Engineer: What is the target?

Analyst: A DUF6968 domain-containing protein from Blastococcus saxobsidens. The site spans strands, neighbouring loops and a helical face. Effects on binding, like the structures, come from prediction rather than laboratory tests.

Engineer: The target sequence is MTMVQQLGQVVAERRLEAVAADGTRTPVTVLIGAPVPDPAGGGDWFCPHRVDGLGEDSAGGAFGVDSLQALLLSVHALRLGLDQRAEEASVRLEWLGLPDTGLTVPPPFLGLRPRG

The starting nanobody, numbered sequentially, is QVQLVESGGGLVQAGDSLRLSCAASGRTFSTYAMGWFRQALGKEREFVAVILWSGGFTYYTDSVKGRFTISRDNAKNTVYLQMNSLKPEDTAVYYCARIDSLVVPNLNEEDNYDYWGQGTQVTVSS

The two are predicted to dock like this:
């Protein structure tokens, strides 16, 4: 039922597991959509993402000055949202059986402007 | 300074349509997205819909998809919520909200919205 228009073209996916205290494992799917231009913002970009299967389905994203920055910041936003929602649901997120989502884009480097 | 003012609420019957408006005052070139939340009596405020300033991305909560449409008139600095096929369950105070942050982990979460309107009541009878 989730329509393509709510995320646009999907460009990346990761499958995780949410592990409850009793050991129950539930699949969680994360999707990253293609960055879209936001011309009203002077050429800025927005990279949407989606999380399915961890409580209610949700979307998020990030803006950037170009499509790559928007993408990198969206991965960071995805990490932040997953951490918060896992804590709220009292579950641990695993990727490939490891207790880590593998979303490791450090925040301090994503907002920096290039040096000329 | 930024003010958000909702209008268009009212009392309608199930099956009717209603259009809400949210006018933003002040300069909004830093506005990245605007959306709608609602709060039914005795319940927590919940996400309804959000749209980018450009209109290029929209996202809706499941219970309103296909019935509600969010849109934006940037010349008037106004966002709209067209609500069709209204149900008694849609009865709530509807709030307009605005995102000014670059990183939005969860569009459903009210803590990601920086400015809020005062709300407009929508009541759907029968």
């Amino acid at each position: 039922m989730t329509m393509v228009q709510q995320l646009g073209q999907v460009v990346a996916e990761r499958r995780l597991e949410a592990v409850a205290a009793d050991g129950t494992r539930t699949p969680v799917t994360v999707l990253i959509g293609a960055p879209v231009p936001d011309p009203a913002g002077g050429g800025d970009w927005f990279c949407p993402h989606r999380v399915d299967g961890l409580g209610e389905d949700s979307a998020g994203g990030a803006f950037g000055v170009d499509s790559l920055q928007a993408l990198l910041l969206s991965v960071h936003a995805l990490r932040l949202g997953l951490d918060q929602r896992a804590e709220e649901a009292s579950v641990r997120l695993e990727w490939l059986g490891l207790p880590d989502t593998g979303l490791t884009v450090p925040p301090p480097f994503l907002g920096l402007r290039p040096r000329g | 300074q930024v003010q958000l003012v909702e209008s268009g609420g009212g009392l309608v019957q199930a099956g009717d349509s209603l259009r809400l408006s949210c006018a933003a005052s002040g300069r909004t070139f830093s506005t990245y997205a605007m959306g709608w939340f609602r709060q039914a009596l005795g319940k927590e405020r919940e996400f309804v819909a959000v749209i980018l300033w450009s209109g290029g991305f929209t996202y809706y909560t499941d219970s309103v998809k296909g019935r509600f449409t969010i849109s934006r008139d940037n010349a008037k600095n106004t966002v709209y919520l067209q609500m069709n096929s209204l149900k008694p369950e849609d009865t709530a105070v509807y709030y307009c909200a605005r995102i000014d942050s670059l990183v939005v982990p969860n569009l459903n979460e009210e803590d990601n919205y920086d400015y809020w309107g005062q709300g407009t009541q929508v009541t759907v009878s029968s």

The first mutant has G56S and L107F. CDR2's G56 has no steady contact; CDR3's L107 touches target A59 and G60. Is it a stronger predicted partner?

Analyst: Yes, stronger, so it becomes the parent. S56 hydrogen-bonds to target D38, and F107 additionally reaches target F46. Either the hydroxyl or the aromatic packing could be responsible.

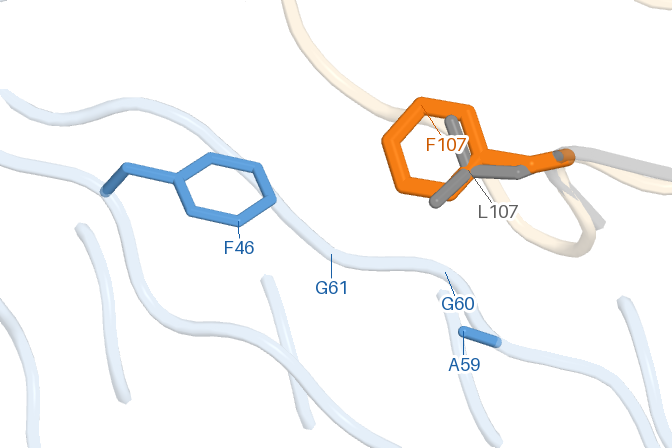
L107F beside target F46, A59 and G60, with the old side chain gray, the new orange and the target blue. Here and below, any dashes link polar atoms that lie close in one sampled model; some don't hold up in repeat predictions, and the text doesn't count them.

Engineer: Next come F57W, V103S and P105Y. The old residues touch target F46 and P48, A77, and H49 and L80, respectively. Is less affinity predicted?

Analyst: Yes, far less. W57 keeps its contacts, S103 trades target A77 for A62, and Y105 leaves L80 for A77, G81 and Q84. The helix may prefer compact nonpolar partners.

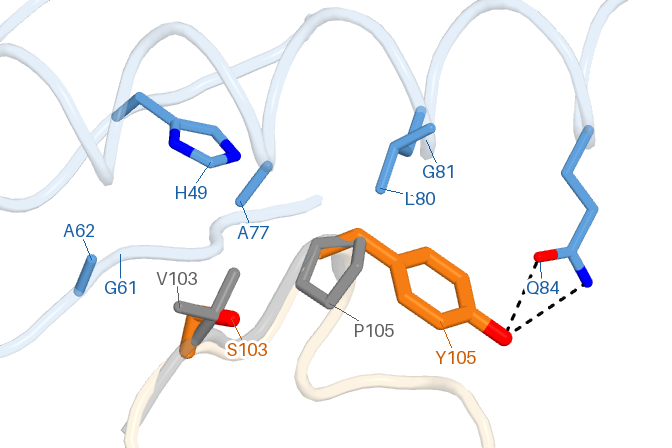
P105Y and V103S near target H49, A62, A77, L80 and Q84.

Engineer: CDR2's L52 rests against target F46 and F63. How would you classify L52F?

Analyst: Strongly affinity-reducing, by prediction. F52 meets the same rings, but binder F57 loses target F46 and P48. A rigid ring probably crowds its neighbour out.

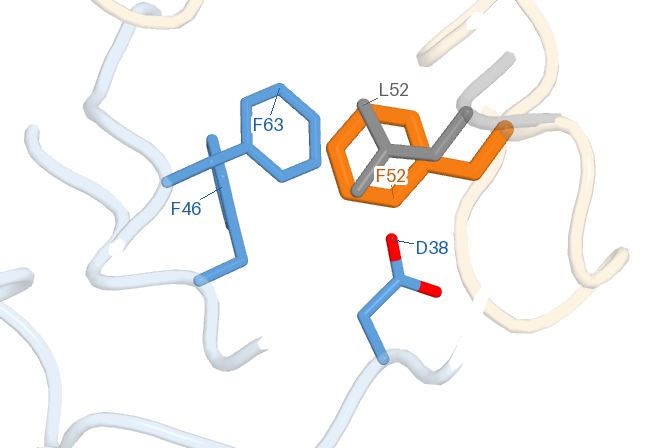
L52F with target D38, F46 and F63.

Engineer: Take T58S, Y59F and P105Q. T58 grazes target Q6, Y59 hydrogen-bonds to the target backbone at D57 and S58, and P105 meets H49 and L80. Tighter or looser?

Analyst: Looser, as modelled. S58 on the binder bonds to target V4, but F59, lacking a hydroxyl, loses both bonds, and Q105 loses H49 and L80. Either loss could matter.

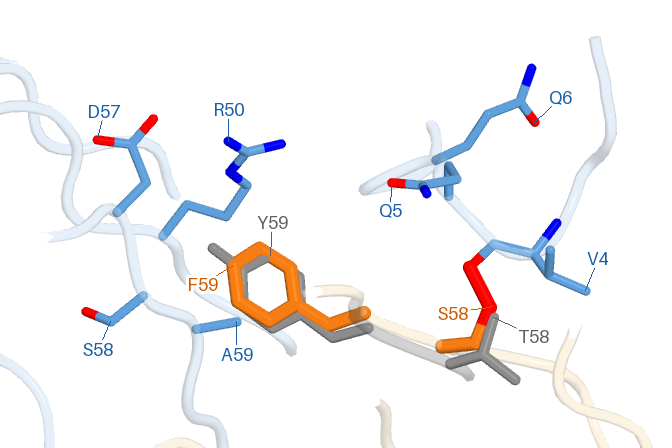
Y59F and T58S near target V4, Q6, D57 and S58.

Engineer: Do F57L, T58I and F107L make a stronger partner? Both phenylalanines touch target F46, and T58 grazes Q6.

Analyst: No, a far weaker one is predicted, with no reliable placement. Removing both rings from target F46 is a plausible cause, though contacts cannot confirm it.

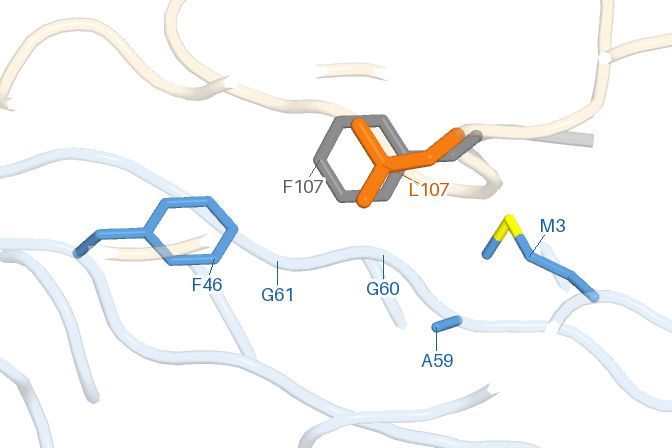
F107L with target F46, A59 and G60.

Engineer: CDR3's L102 touches target G42, F63, R113 and P114, and shares a backbone hydrogen bond with F63. Does L102P retain less affinity?

Analyst: No, it is predicted to hold more and becomes the parent. P102 keeps only F63, including the bond. Contacts don't explain the gain; proline may stiffen the loop in a suitable shape.

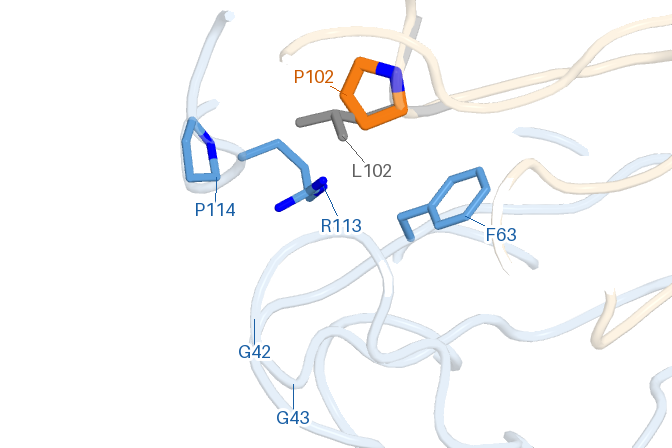
L102P near target G42, F63, R113 and P114.

Engineer: Classify S54N, Y59L and P105T together. S54 bonds to target D38, Y59 to the target's D57 and S58 backbone, and P105 to H49.

Analyst: Affinity-reducing, in the prediction. T105 keeps H49, but N54 and L59 lose their bonds, and binder S56 also releases D38. The missing hydroxyl bonds may be the cost.

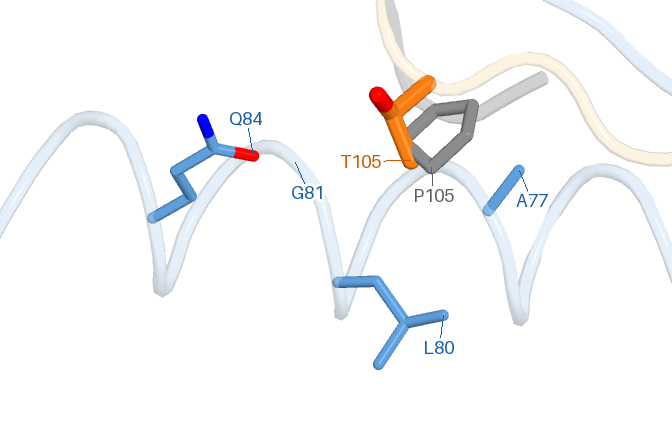
P105T against target A77, L80 and G81.

Engineer: Now F29S, L52M and V103I. CDR1's F29 has no steady contact, L52 touches target F46 and F63, and V103 touches A77. Tighter or looser?

Analyst: Tighter, as computed, making this the parent. S29 skims target G42, M52 keeps both rings, and I103 adds H76. Binder F57 gains target L7 and A59. Flexible methionine may leave it room, and isoleucine may cover the helix better, but neither is isolated.

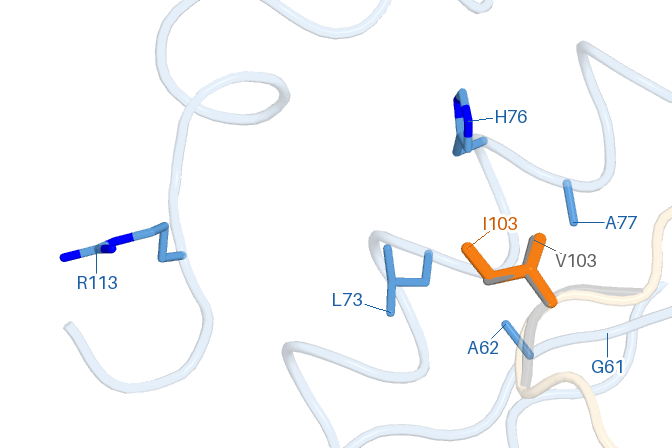
V103I near target L73, H76 and A77.

Engineer: S56 bonds to target D38, while F57 touches Q6, L7, F46, P48 and A59. Do S56Q and F57M give a stronger partner?

Analyst: No, a weaker predicted one. Q56 merely brushes target P37, and M57 touches only V36 and F46. The short hydroxyl and broad ring seem to fit better.

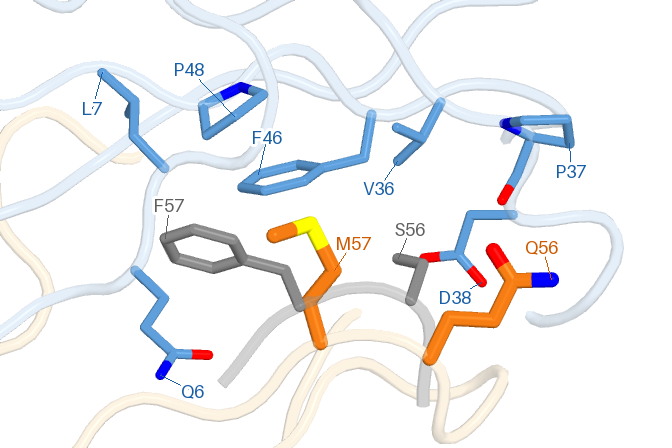
F57M and S56Q near target V36, P37, D38, F46 and P48.

Engineer: Consider T31L, S56N and F107L. T31 skims target G41 and G42, S56 bonds to D38, and F107 reaches F46. Is less affinity retained?

Analyst: Yes, less is predicted, and the binder shifts. L31 has no steady contact, N56 loses D38, and L107 loses F46. Undoing those two earlier gains probably contributes.

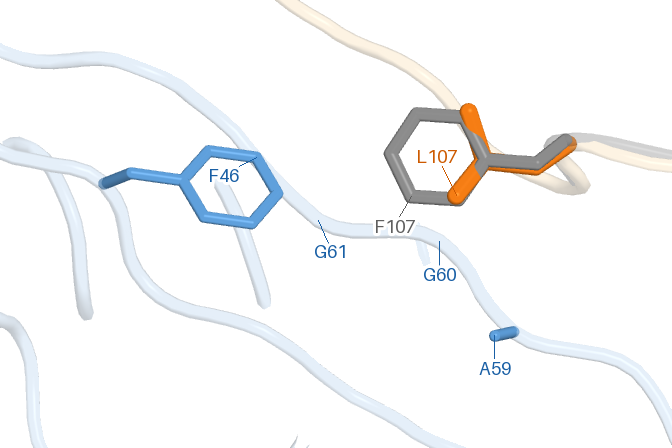
F107L beside target F46, A59 and G60.

Engineer: Classify F57M, V104H and P105T. F57 covers the target patch around F46, V104 pairs with the G61 backbone, and P105 meets H49 and L80.

Analyst: Strongly affinity-reducing, as modelled. M57 keeps most contacts and H104 keeps its pairing, but T105 loses H49 and L80. The binder shifts and its S56 leaves D38, suggesting a disturbance across both loops.

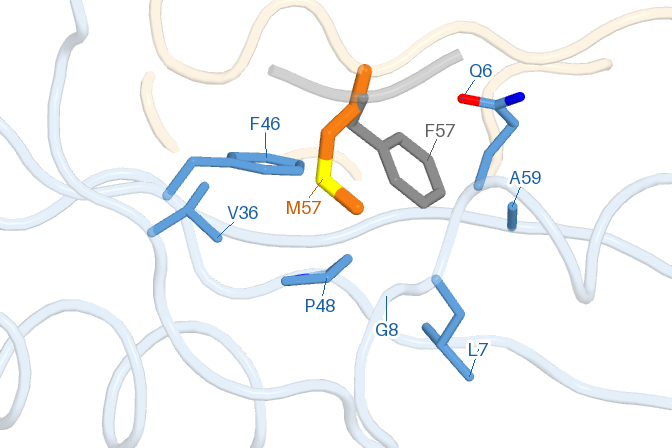
F57M among target Q6, L7, F46 and P48.

Engineer: What about Y32W, Y59K and P102E? Y32 touches target G42 and F63, Y59 bonds to the target backbone beside R50, and P102 pairs with F63. Tighter or looser?

Analyst: Far looser by prediction, without a trustworthy binding position. Lysine near target R50 might be repelled, but no contacts identify the cause.

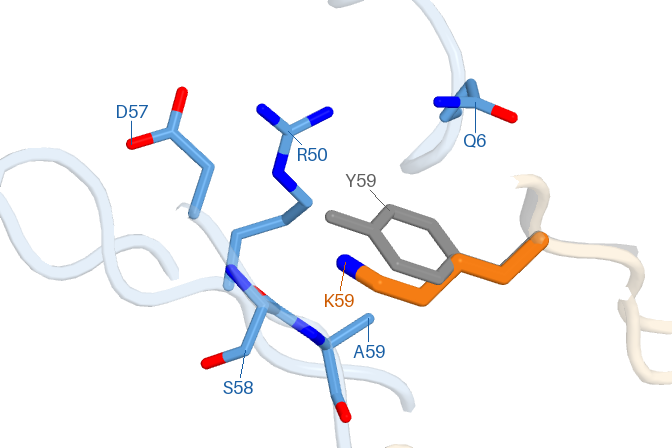
Y59K, laid onto the parent's pose, near target R50, D57 and S58.

Engineer: F107 lies against target F46, A59 and G60. Does F107Y make a stronger partner?

Analyst: No, a weaker one is expected. Y107 keeps those contacts, but binder Y59, Y60 and K65 lose target Q6. Accommodating the hydroxyl may nudge the binder.

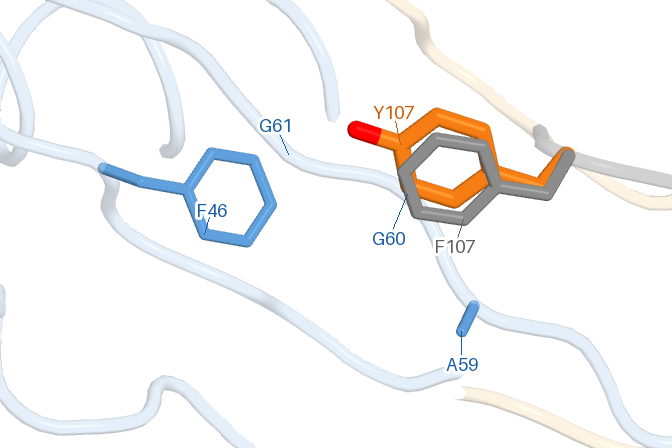
F107Y with target F46, A59 and G60.

Engineer: M52 touches target F46 and F63. Does M52F retain less affinity?

Analyst: Yes, far less is predicted. F52 touches both, but binder W53 loses target A40, and binder S54 and S56 lose packing against D38. Again, the ring seems to displace its neighbours.

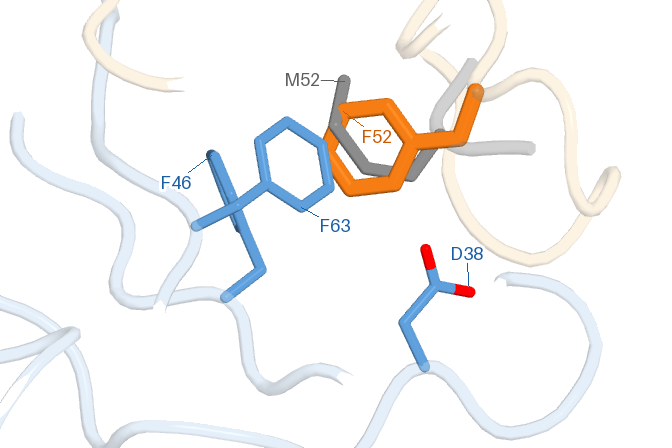
M52F with target D38, F46 and F63.

Engineer: Classify Y32D, I103F and N108S. Y32 touches target G42 and F63, I103 touches H76 and A77, and N108 bonds to E56 and D57.

Analyst: Strongly affinity-reducing, as computed. F103 adds target L80, but D32 and S108 make no steady contact, and the binder shifts. These shorter side chains probably cannot reach their partners.

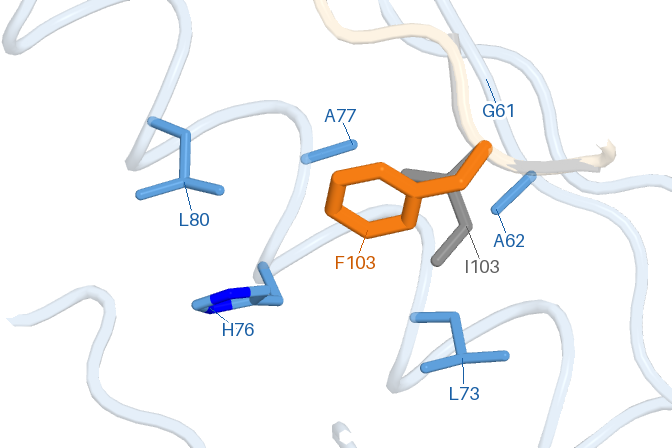
I103F against target H76, A77 and L80.

Engineer: CDR3's E109 sits near target E88, a like charge. Is E109N tighter or looser?

Analyst: Neither; predicted affinity roughly matches the parent, which stays. N109 just brushes target Q84. The repulsion it removes is probably minor.

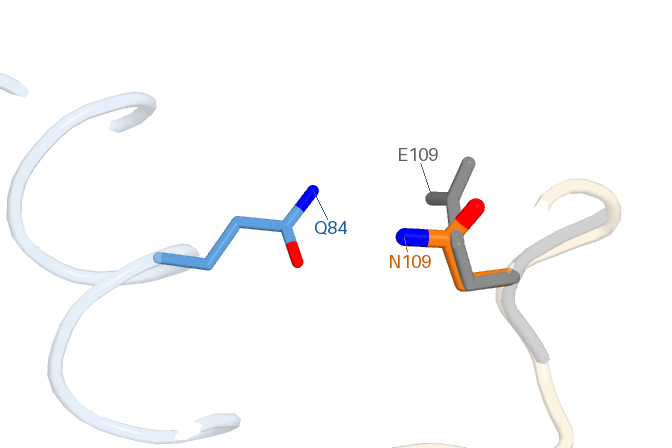
E109N near target Q84.

Engineer: Which design is best overall, and what does this target want?

Analyst: The one carrying F29S, L52M, G56S, L102P, V103I and L107F, predicted to bind far better than the start: QVQLVESGGGLVQAGDSLRLSCAASGRTSSTYAMGWFRQALGKEREFVAVIMWSGSFTYYTDSVKGRFTISRDNAKNTVYLQMNSLKPEDTAVYYCARIDSPIVPNFNEEDNYDYWGQGTQVTVSS

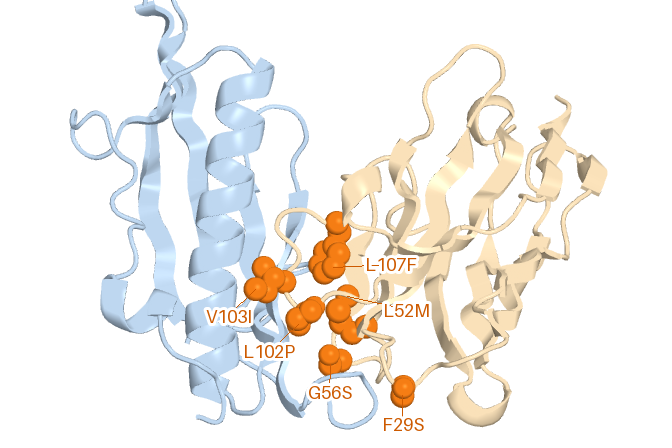
The final complex, with the target pale blue, the binder pale orange and the changed side chains as orange spheres.

Analyst: The predictions favor binder F57 and F107 against target F46, with a flexible, nonaromatic residue at 52 touching F46 and F63. They favor binder S54 and S56 bonding to target D38, and binder Y32, Y59 and N108 supplying further hydrogen bonds. In CDR3, P102, V104 and F107 pair with the target strand's backbone, while compact, nonpolar I103 and P105 meet the helix.

They disfavor phenylalanine at binder position 52 and tyrosine at 107, each shown by a lone substitution. Replacing binder S56, F57, Y59 or P105 also looks costly, though that evidence comes only from combinations.